# Mutating a helical minibinder against TsaE

The target was TsaE, a tRNA threonylcarbamoyladenosine biosynthesis protein from an unclassified Verrucomicrobiota bacterium. Its site combined a largely hydrophobic stretch (F67, L69, L70, I72), a loop carrying R87, F88 and H89, and an acidic helical region (E93, D96, E100, D101). The 65-residue binder faced it with helices 1 and 3.

Target sequence: MPPDFIPSIFYSSSVEETLAIASKIVKSIAARGIISLEGPLGAGKTHFVKGVARALEIDEEVTSPTFTLLQIYGSENNRLYHFDFYRFHEECEAADLGLEDYFAKNLTIIEWGDKFPSLLPPETIRVIITPLENGVRTITLTSEKKIYAPSCS

Starting binder: QSEEERKARRKFVERINELLQAGDDDGLEAVLYAAKKDPKKYKNNKILIELAFRFLEEMREAKAQ

This is the structural model for those sequences.
């Protein structure tokens, strides 16, 4: 029996729903891989990252620092790498961080990853948060590979 | 790039980031100027150093407001 697909679009009408959606997505990808987190300012990207951290059982507070190269959360068993390209002006600035060093290990999230798409491996999962009217957001998941719900054991 | 160069870059990135998170603009400036004075050790990090100097300047401007 083929595994079920995770839905490719979610609707969120609250911070708590955004956190829950992020947690579901992290579990569906086995807490590994590369997420490009996209959407305009104020769409809820930092809340999405908080939901990811919750799913990883990270106790540290996820922040949105104005000036950062890389946020590292968790320990060896639940590590989260968090980049934000918003303040980078050129692709070479992001490339010079050595992003590839972070891609093969745990979960990496790149806010504004669509600013420099050539730096993202093809296995990158795009999560696009789009505000609608009345405070609702869509959270759209796209990937070159199909994403399956984890099997219950 | 060799594995040693990649490890050195990761360590340098993390050091810069610690200073940014702490708001330690004087410490960050000292680290960046020391790196500029040692170009053999940091030859492959010129763009990173320039980015970090830009963040340092912007952080100081934000504090002055």
């Amino acid at each position: 029996m083929p595994p079920d697909f995770i839905p490719s679009i979610f609707y969120s009408s609250s911070v708590e729903e955004t956190l829950a959606i992020a947690s579901k997505i992290v579990k569906s990808i086995a807490a590994r891989g590369i997420i490009s987190l996209e959407g305009p300012l104020g769409a809820g990207k930092t809340h999405f990252v908080k939901g990811v951290a919750r799913a990883l059982e990270i106790d540290e507070e996820v922040t949105s620092p104005t000036f950062t190269l890389l946020q590292i959360y968790g320990s060896e068993n639940n590590r989260l790498y968090h980049f934000d390209f918003y303040r980078f002006h050129e692709e070479c600035e992001a490339a010079d961080l050595g992003l590839e060093d972070y891609f093969a290990k745990n979960l990496t999230i790149i806010e504004w990853g669509d600013k420099f798409p050539s730096l993202l491996p093809p296995e990158t999962i795009r999560v696009i948060i789009t505000p609608l009217e009345n405070g609702v957001r869509t959270i759209t998941l796209t990937s070159e590979k199909k994403i399956y719900a984890p099997s219950c054991s | 790039q060799s594995e040693e160069e990649r490890k050195a870059r990761r360590k340098f990135v993390e050091r810069i980031n610690e200073l940014l998170q702490a708001g330690d603009d004087d410490g960050l400036e000292a680290v960046l100027y020391a790196a500029k004075k040692d170009p053999k050790k940091y030859k492959n990090n010129k763009i990173l150093i320039e980015l970090a100097f830009r963040f340092l300047e912007e952080m100081r401007e934000a504090k002055a407001q």

All structures and outcomes here were predicted by computation, and none was measured. Each variant was compared with the parent sequence, the best design up to that point. Residues cited from P65 upward belong to the target; lower numbers and all mutations belong to the binder.

## Variant 1: I to L at position 16, L to V at position 51

These mutations may render the binder more potent than the parent sequence, according to the prediction. L16, on helix 1, kept its contact with target L69. The shorter V51, on helix 3, let go of L69 but still met F88 and E93. Binder Q21 newly reached P65, Q71 and the F67 backbone, so the benefit may have been indirect. Both mutations were carried forward.

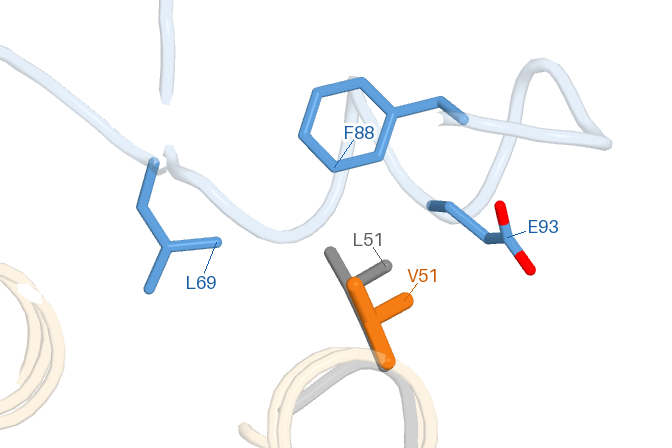
L to V at position 51 beside target L69, F88 and E93, with the old side chain gray, the new one orange and target residues blue. Throughout, dashed lines are the polar contacts of just the one model drawn; the text counts only contacts that most of the models share.

## Variant 2: E to W at position 14, R to L at position 54

The predicted binding outlook for this pair was strongly negative. W14 stayed against target I72 and added a hydrogen bond to Y102. R54 had formed a salt bridge with E93, bonded to the R87 backbone and rested on H89; leucine kept none of this. That loss probably outweighed anything tryptophan offered. The pair was dropped.

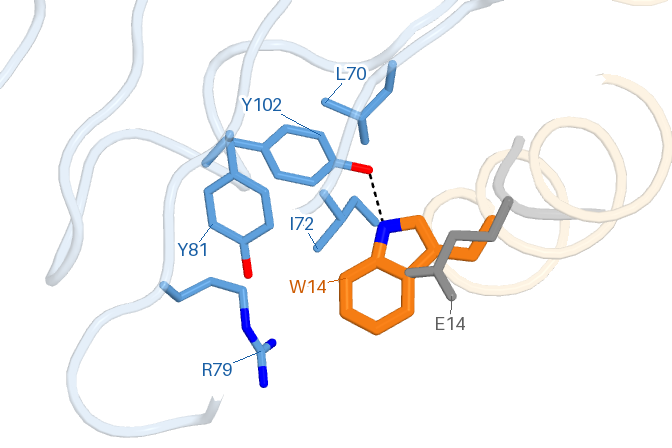
E to W at position 14, near target I72 and Y102.

## Variant 3: V to A at position 13, F to D at position 55, E to K at position 58

Owing to these mutations, the modelled complex weakened greatly. F55 had lain among target F67, L69, R87 and F88, and E58 against F67; neither replacement held a steady contact. A13 exchanged L70 and L97 for Y102, and the binder shifted position. Stripping hydrophobic surface from both helices was a plausible cause. None was kept.

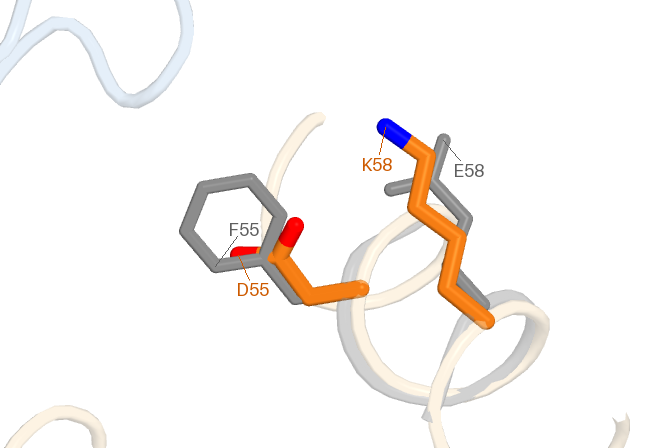
F to D at position 55 and E to K at position 58, with the old binder laid onto the new pose and no target residue close enough to draw.

## Variant 4: R to I at position 10, Q to N at position 21, I to R at position 47

Given these mutations, the binder was expected to bind worse. I10 still touched target D101 but lost the salt bridge and the Y102 contact. N21 hydrogen-bonded to T68 and Q71, while R47 kept the isoleucine's neighbors and paired with E90. Removing a positive charge beside D101 may have been the cost. The parent sequence stood.

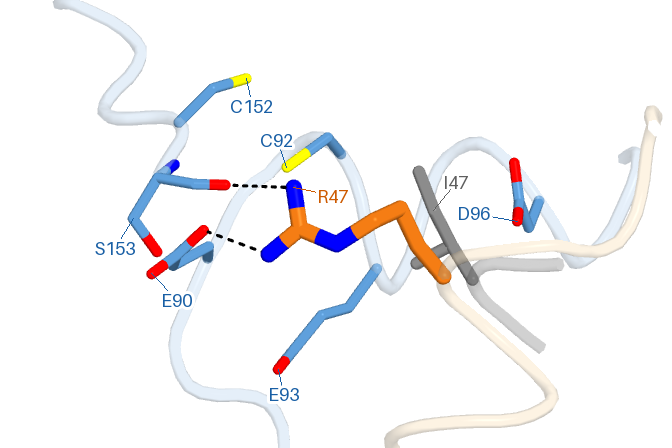
I to R at position 47, near target E90, C92, E93 and D96.

## Variant 5: L to M at position 16, R to F at position 54, E to S at position 58

Computationally, this variant bound far less favorably than the parent sequence. It could not be placed reliably on the target, so no new contacts could be read. Phenylalanine cannot reproduce the salt bridge from R54 to target E93, which made it a suspect, though not an isolated one. The set was discarded.

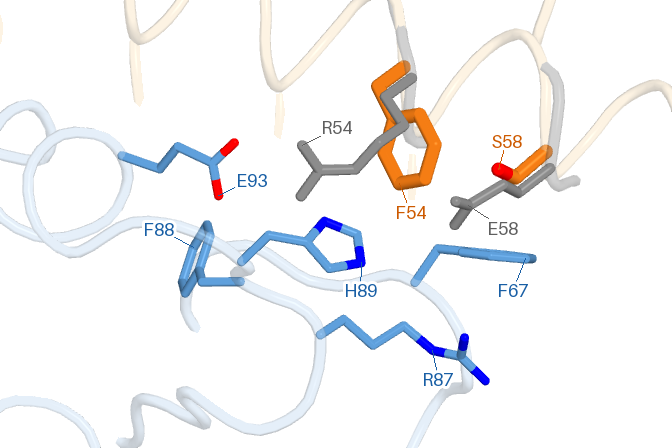
R to F at position 54 and E to S at position 58, with target F67, R87, H89 and E93.

## Variant 6: R to K at position 10, N to S at position 17, A to F at position 62

The prediction was that this set may make the binder more potent. F62 reached target F67, where alanine had made no steady contact. S17 kept a hydrogen bond to the L70 backbone but gave up those to T68 and L69, and K10 retained only Y102. Since polar contacts were lost, the added aromatic packing was a likely source of the gain. All three were carried forward.

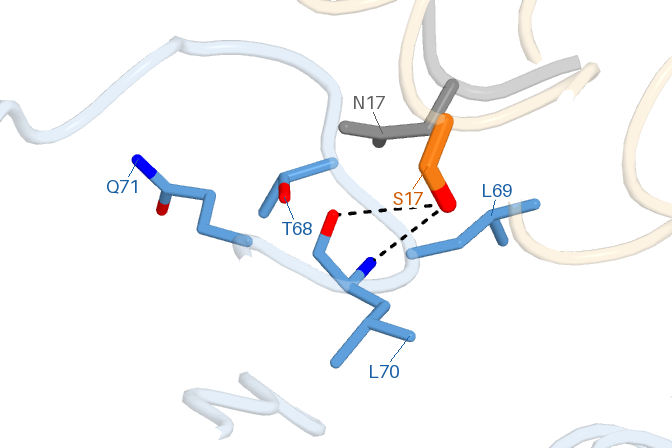
N to S at position 17, beside target T68, L69 and L70.

## Variant 7: F to D at position 55, E to W at position 58

The computed outlook for binding was negative. D55 hydrogen-bonded to target T68 and the L69 backbone but gave up packing with L69, R87 and F88. W58 lay against F67 and R87. The new bonds probably did not repay the cost of putting a charge in a hydrophobic patch. Neither mutation was kept.

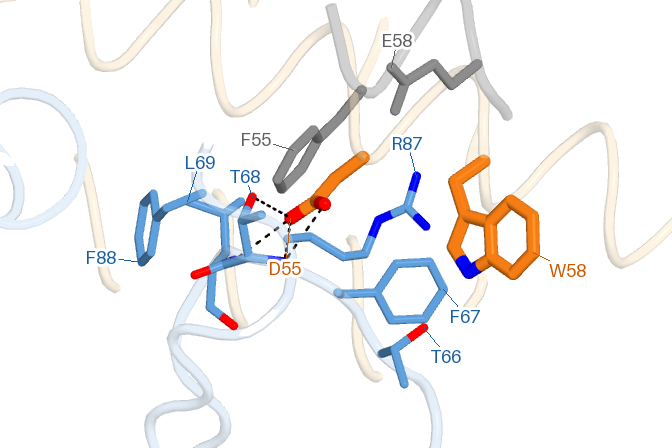
F to D at position 55 and E to W at position 58, with target F67, T68, L69 and R87.

## Variant 8: Q to N at position 21, K to P at position 46

With these mutations, the predicted complex held about as well as before. Q21 had only grazed the target in this parent sequence, whereas N21 met P65 and bonded to T68 and the L70 backbone. Position 46 stayed marginal to D96. Lost packing at binder V13, L16 and F55 may have offset the gain. The parent sequence was retained.

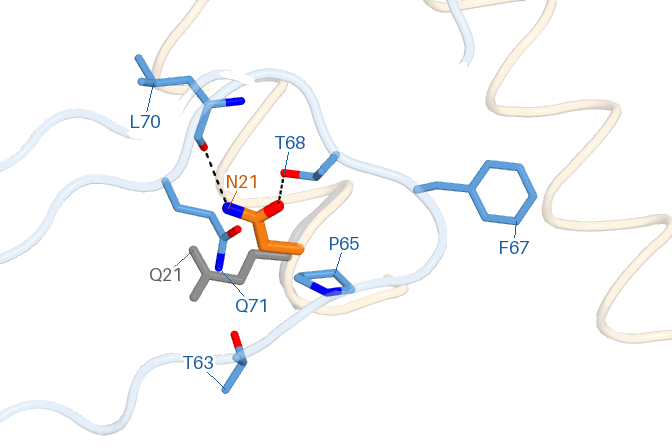
Q to N at position 21, near target P65, T68 and L70.

## Variant 9: R to H at position 9, R to K at position 54, E to N at position 58

A binder given these mutations was predicted to bind much worse. H9 traded salt bridges with target E100 and D101 for a bond to the D96 backbone. K54 kept the E93 bridge but lost R87 and H89, and N58 only brushed F67 and R87. Arginine's reach and branched, charged tip may have mattered at both 9 and 54. The set was dropped.

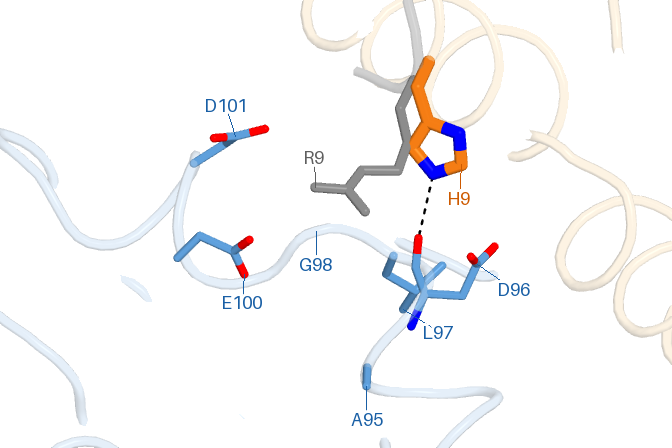
R to H at position 9, near target D96, E100 and D101.

## Variant 10: N to R at position 44, F to D at position 55, E to F at position 58

In the model, this variant compared very unfavorably with the parent sequence. Loop residue 44 went from grazing target D96 to no steady contact. D55 again swapped hydrophobic packing for bonds to T68 and L69, while F58 met P65, F67 and R87. An aromatic at 58 apparently could not replace the one removed from 55. None was kept.

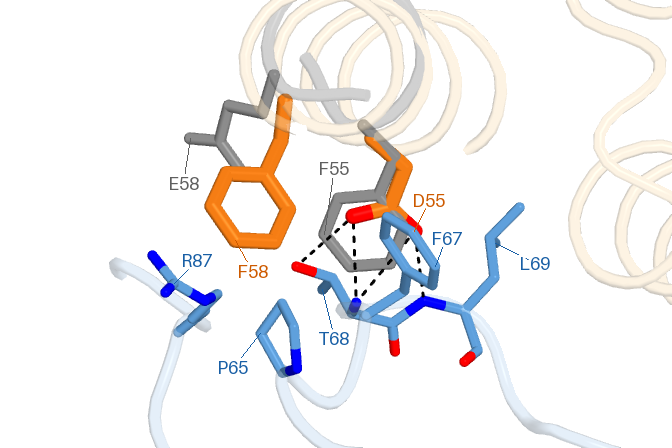
F to D at position 55 and E to F at position 58 near target F67, L69 and R87, with the old binder laid onto the new pose.

## Variant 11: K to A at position 7, K to R at position 37, K to A at position 63

These mutations may leave the binder about equally potent, as predicted against the parent sequence. The positions, one on each helix, had no steady target contact before or after, which probably explained the indifference. They were not carried forward.

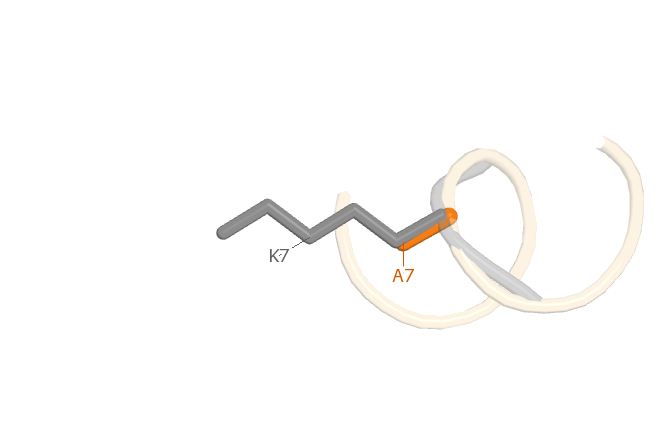
K to A at position 7, with no target residue close enough to draw.

## Variant 12: I to R at position 47, F to I at position 55

The predicted binding outlook was neutral. R47 stayed against target C92 and E93 and kept the backbone-mediated bond to D96, without forming a salt bridge. I55 lost F88 but retained F67, L69 and R87, suggesting that position 55 needed hydrophobic character more than an aromatic ring. The parent sequence stood.

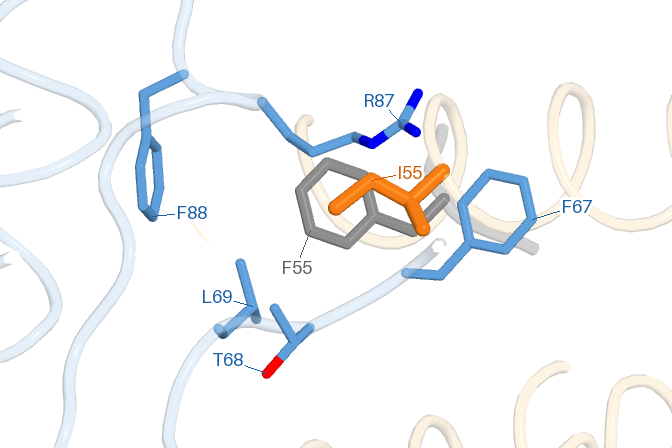
F to I at position 55, among target F67, L69, R87 and F88.

## Variant 13: L to Y at position 20, F to R at position 62

Owing to this pair, the computed complex weakened. Y20 kept target T68 but exchanged L69 for F67. R62 still touched F67, but brought a positive charge close to R87. Repulsion and poorer coverage of L69 could both have contributed. Neither mutation was kept.

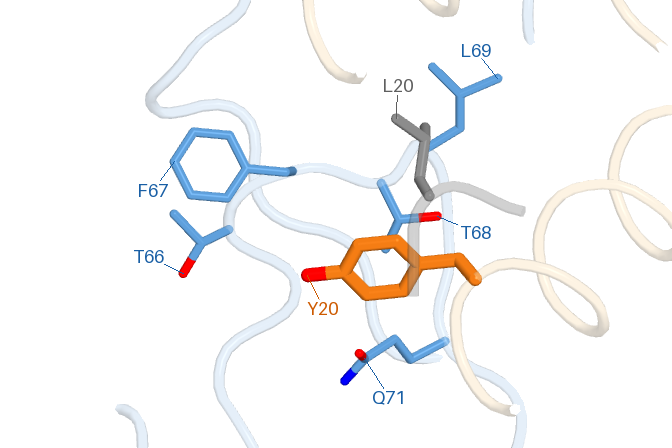
L to Y at position 20, near target F67, T68 and L69.

## Variant 14: L to E at position 20, I to V at position 47

If given these mutations, the binder was expected to bind less well. E20 kept the leucine's contacts and bonded to the target L69 backbone, but likely paid for shedding water beside that hydrophobic residue. The smaller V47 lost C92 and the hydrogen bond to D96. Both were dropped.

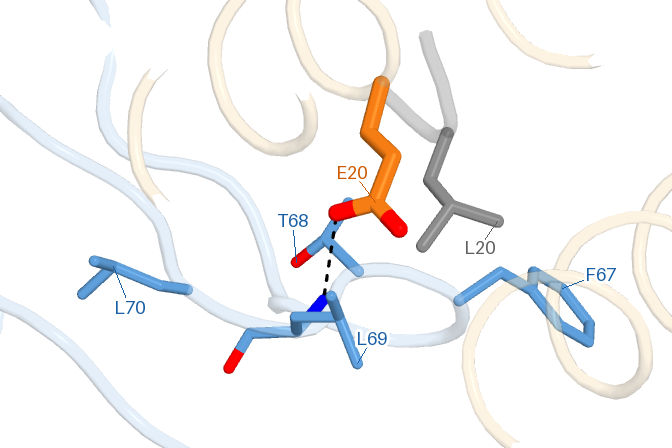
L to E at position 20, beside target T68 and L69.

## Variant 15: Q to N at position 21, I to R at position 47, F to L at position 55

Computationally, this variant bound favorably compared with the parent sequence. N21 again met target P65 and bonded to T68 and the L70 backbone. R47 now formed a salt bridge with D96 and bonded to the C92 backbone. L55 held L69 and R87 while releasing F67 and F88. N21 and R47 had each appeared before without a gain, so the benefit may have depended on the combination or on L55. All three were carried forward.

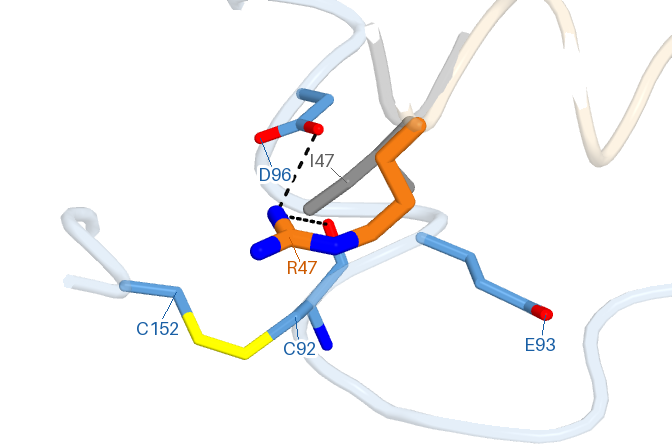
I to R at position 47, beside target C92, E93 and D96.

## Variant 16: R to P at position 9, E to R at position 58, F to G at position 62

The prediction was that these mutations may render the binder less potent. P9 lost the salt bridges to target E100 and D101, and G62 lost T66 and F67. E58 had paired with R87 in this parent sequence, whereas R58 set a like charge beside it. Proline and glycine also tend to destabilize helices, so any of the three could have hurt. None was kept.

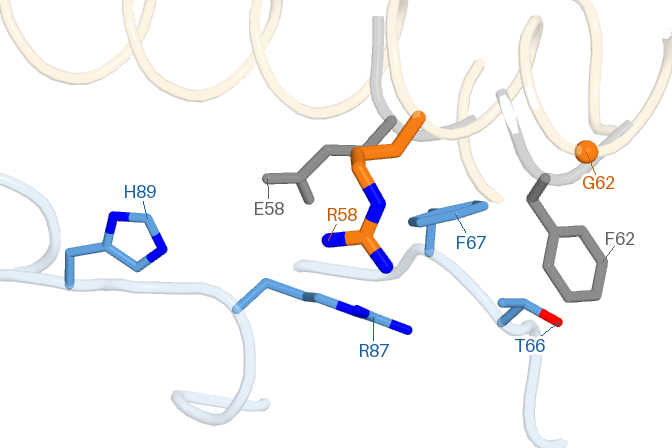
E to R at position 58 and F to G at position 62, with target T66, F67 and R87.

## Variant 17: V to I at position 13, E to T at position 14

The modelled outlook for binding was neutral. I13 added target L70 to its L97 contact. T14 stayed on I72 but lost the hydrogen bond to Y102, and binder R9 lost its bridge to E100. Gains and losses may have cancelled. The parent sequence was retained.

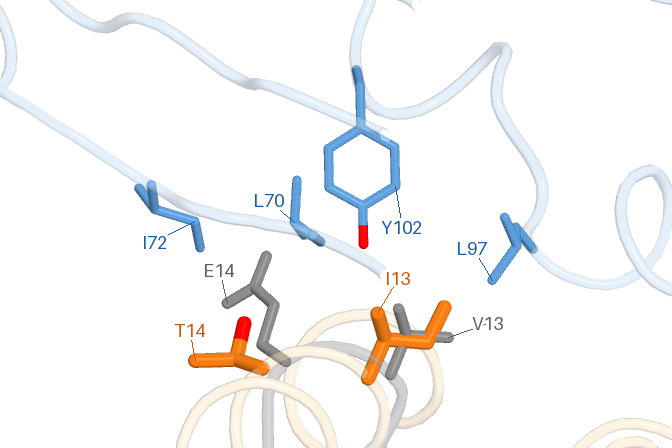
V to I at position 13 and E to T at position 14, with target L70, I72, L97 and Y102.

## Variant 18: L to F at position 20, R to E at position 47, E to D at position 58

With these mutations, the predicted complex weakened. F20 met target F67 and L69, as leucine had. E47 lost the D96 salt bridge and placed an acid against an acidic helix, while the shorter D58 kept F67 but no longer paired with R87. Poorer charge matching was the likely explanation. The set was dropped.

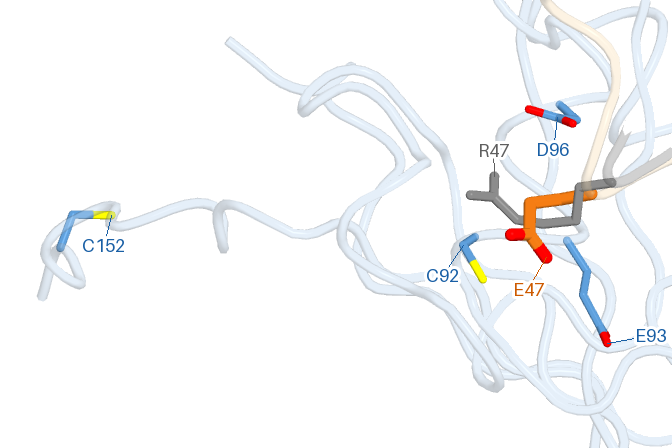
R to E at position 47, near target C92, E93 and D96.

## The final design

Variant 15 was the best overall, with a confidently modelled interface and predicted binding far better than the start. It combined K10, L16, S17, N21, R47, V51, L55 and F62.

Final binder: QSEEERKARKKFVERLSELLNAGDDDGLEAVLYAAKKDPKKYKNNKRLIEVAFRLLEEMREFKAQ

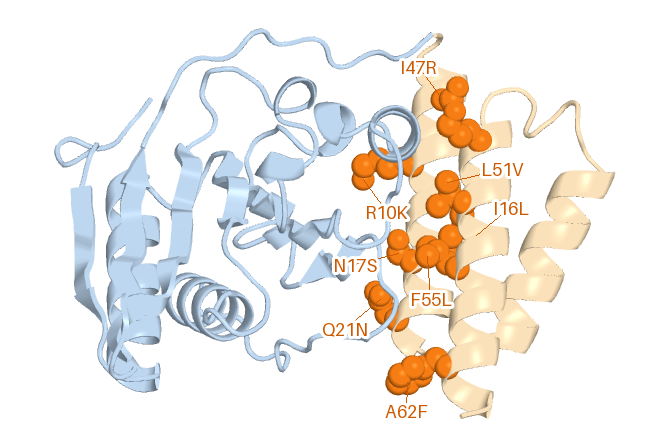
The final complex, with the target pale blue, the binder pale orange and side chains that differ from the start as orange spheres.

## What this target wanted from a binder

The predictions favored hydrophobic side chains over the target's F67 and L69 patch: L20, M59, F62, and F, I or L at position 55. Nearby, the small polar S17 and N21 bonded to T68 and the L70 backbone, while V13 and V51 covered L97 and F88.

Around that core, the predictions favored complementary charge: R6, R9 and K10 toward target E100 and D101, R47 toward D96, R54 between E93 and the R87 loop, and E58 toward R87. Every variant that replaced R54 was predicted to be far worse, even with lysine, and every one that replaced R9, L20 or E58 also lost ground.

The predictions argued against acids at positions 20, 47 and 55, and against positive charges at 58 or 62, near target R87. Because mutations always came in groups, these preferences were inferred from recurring outcomes and contacts, and no single substitution was isolated.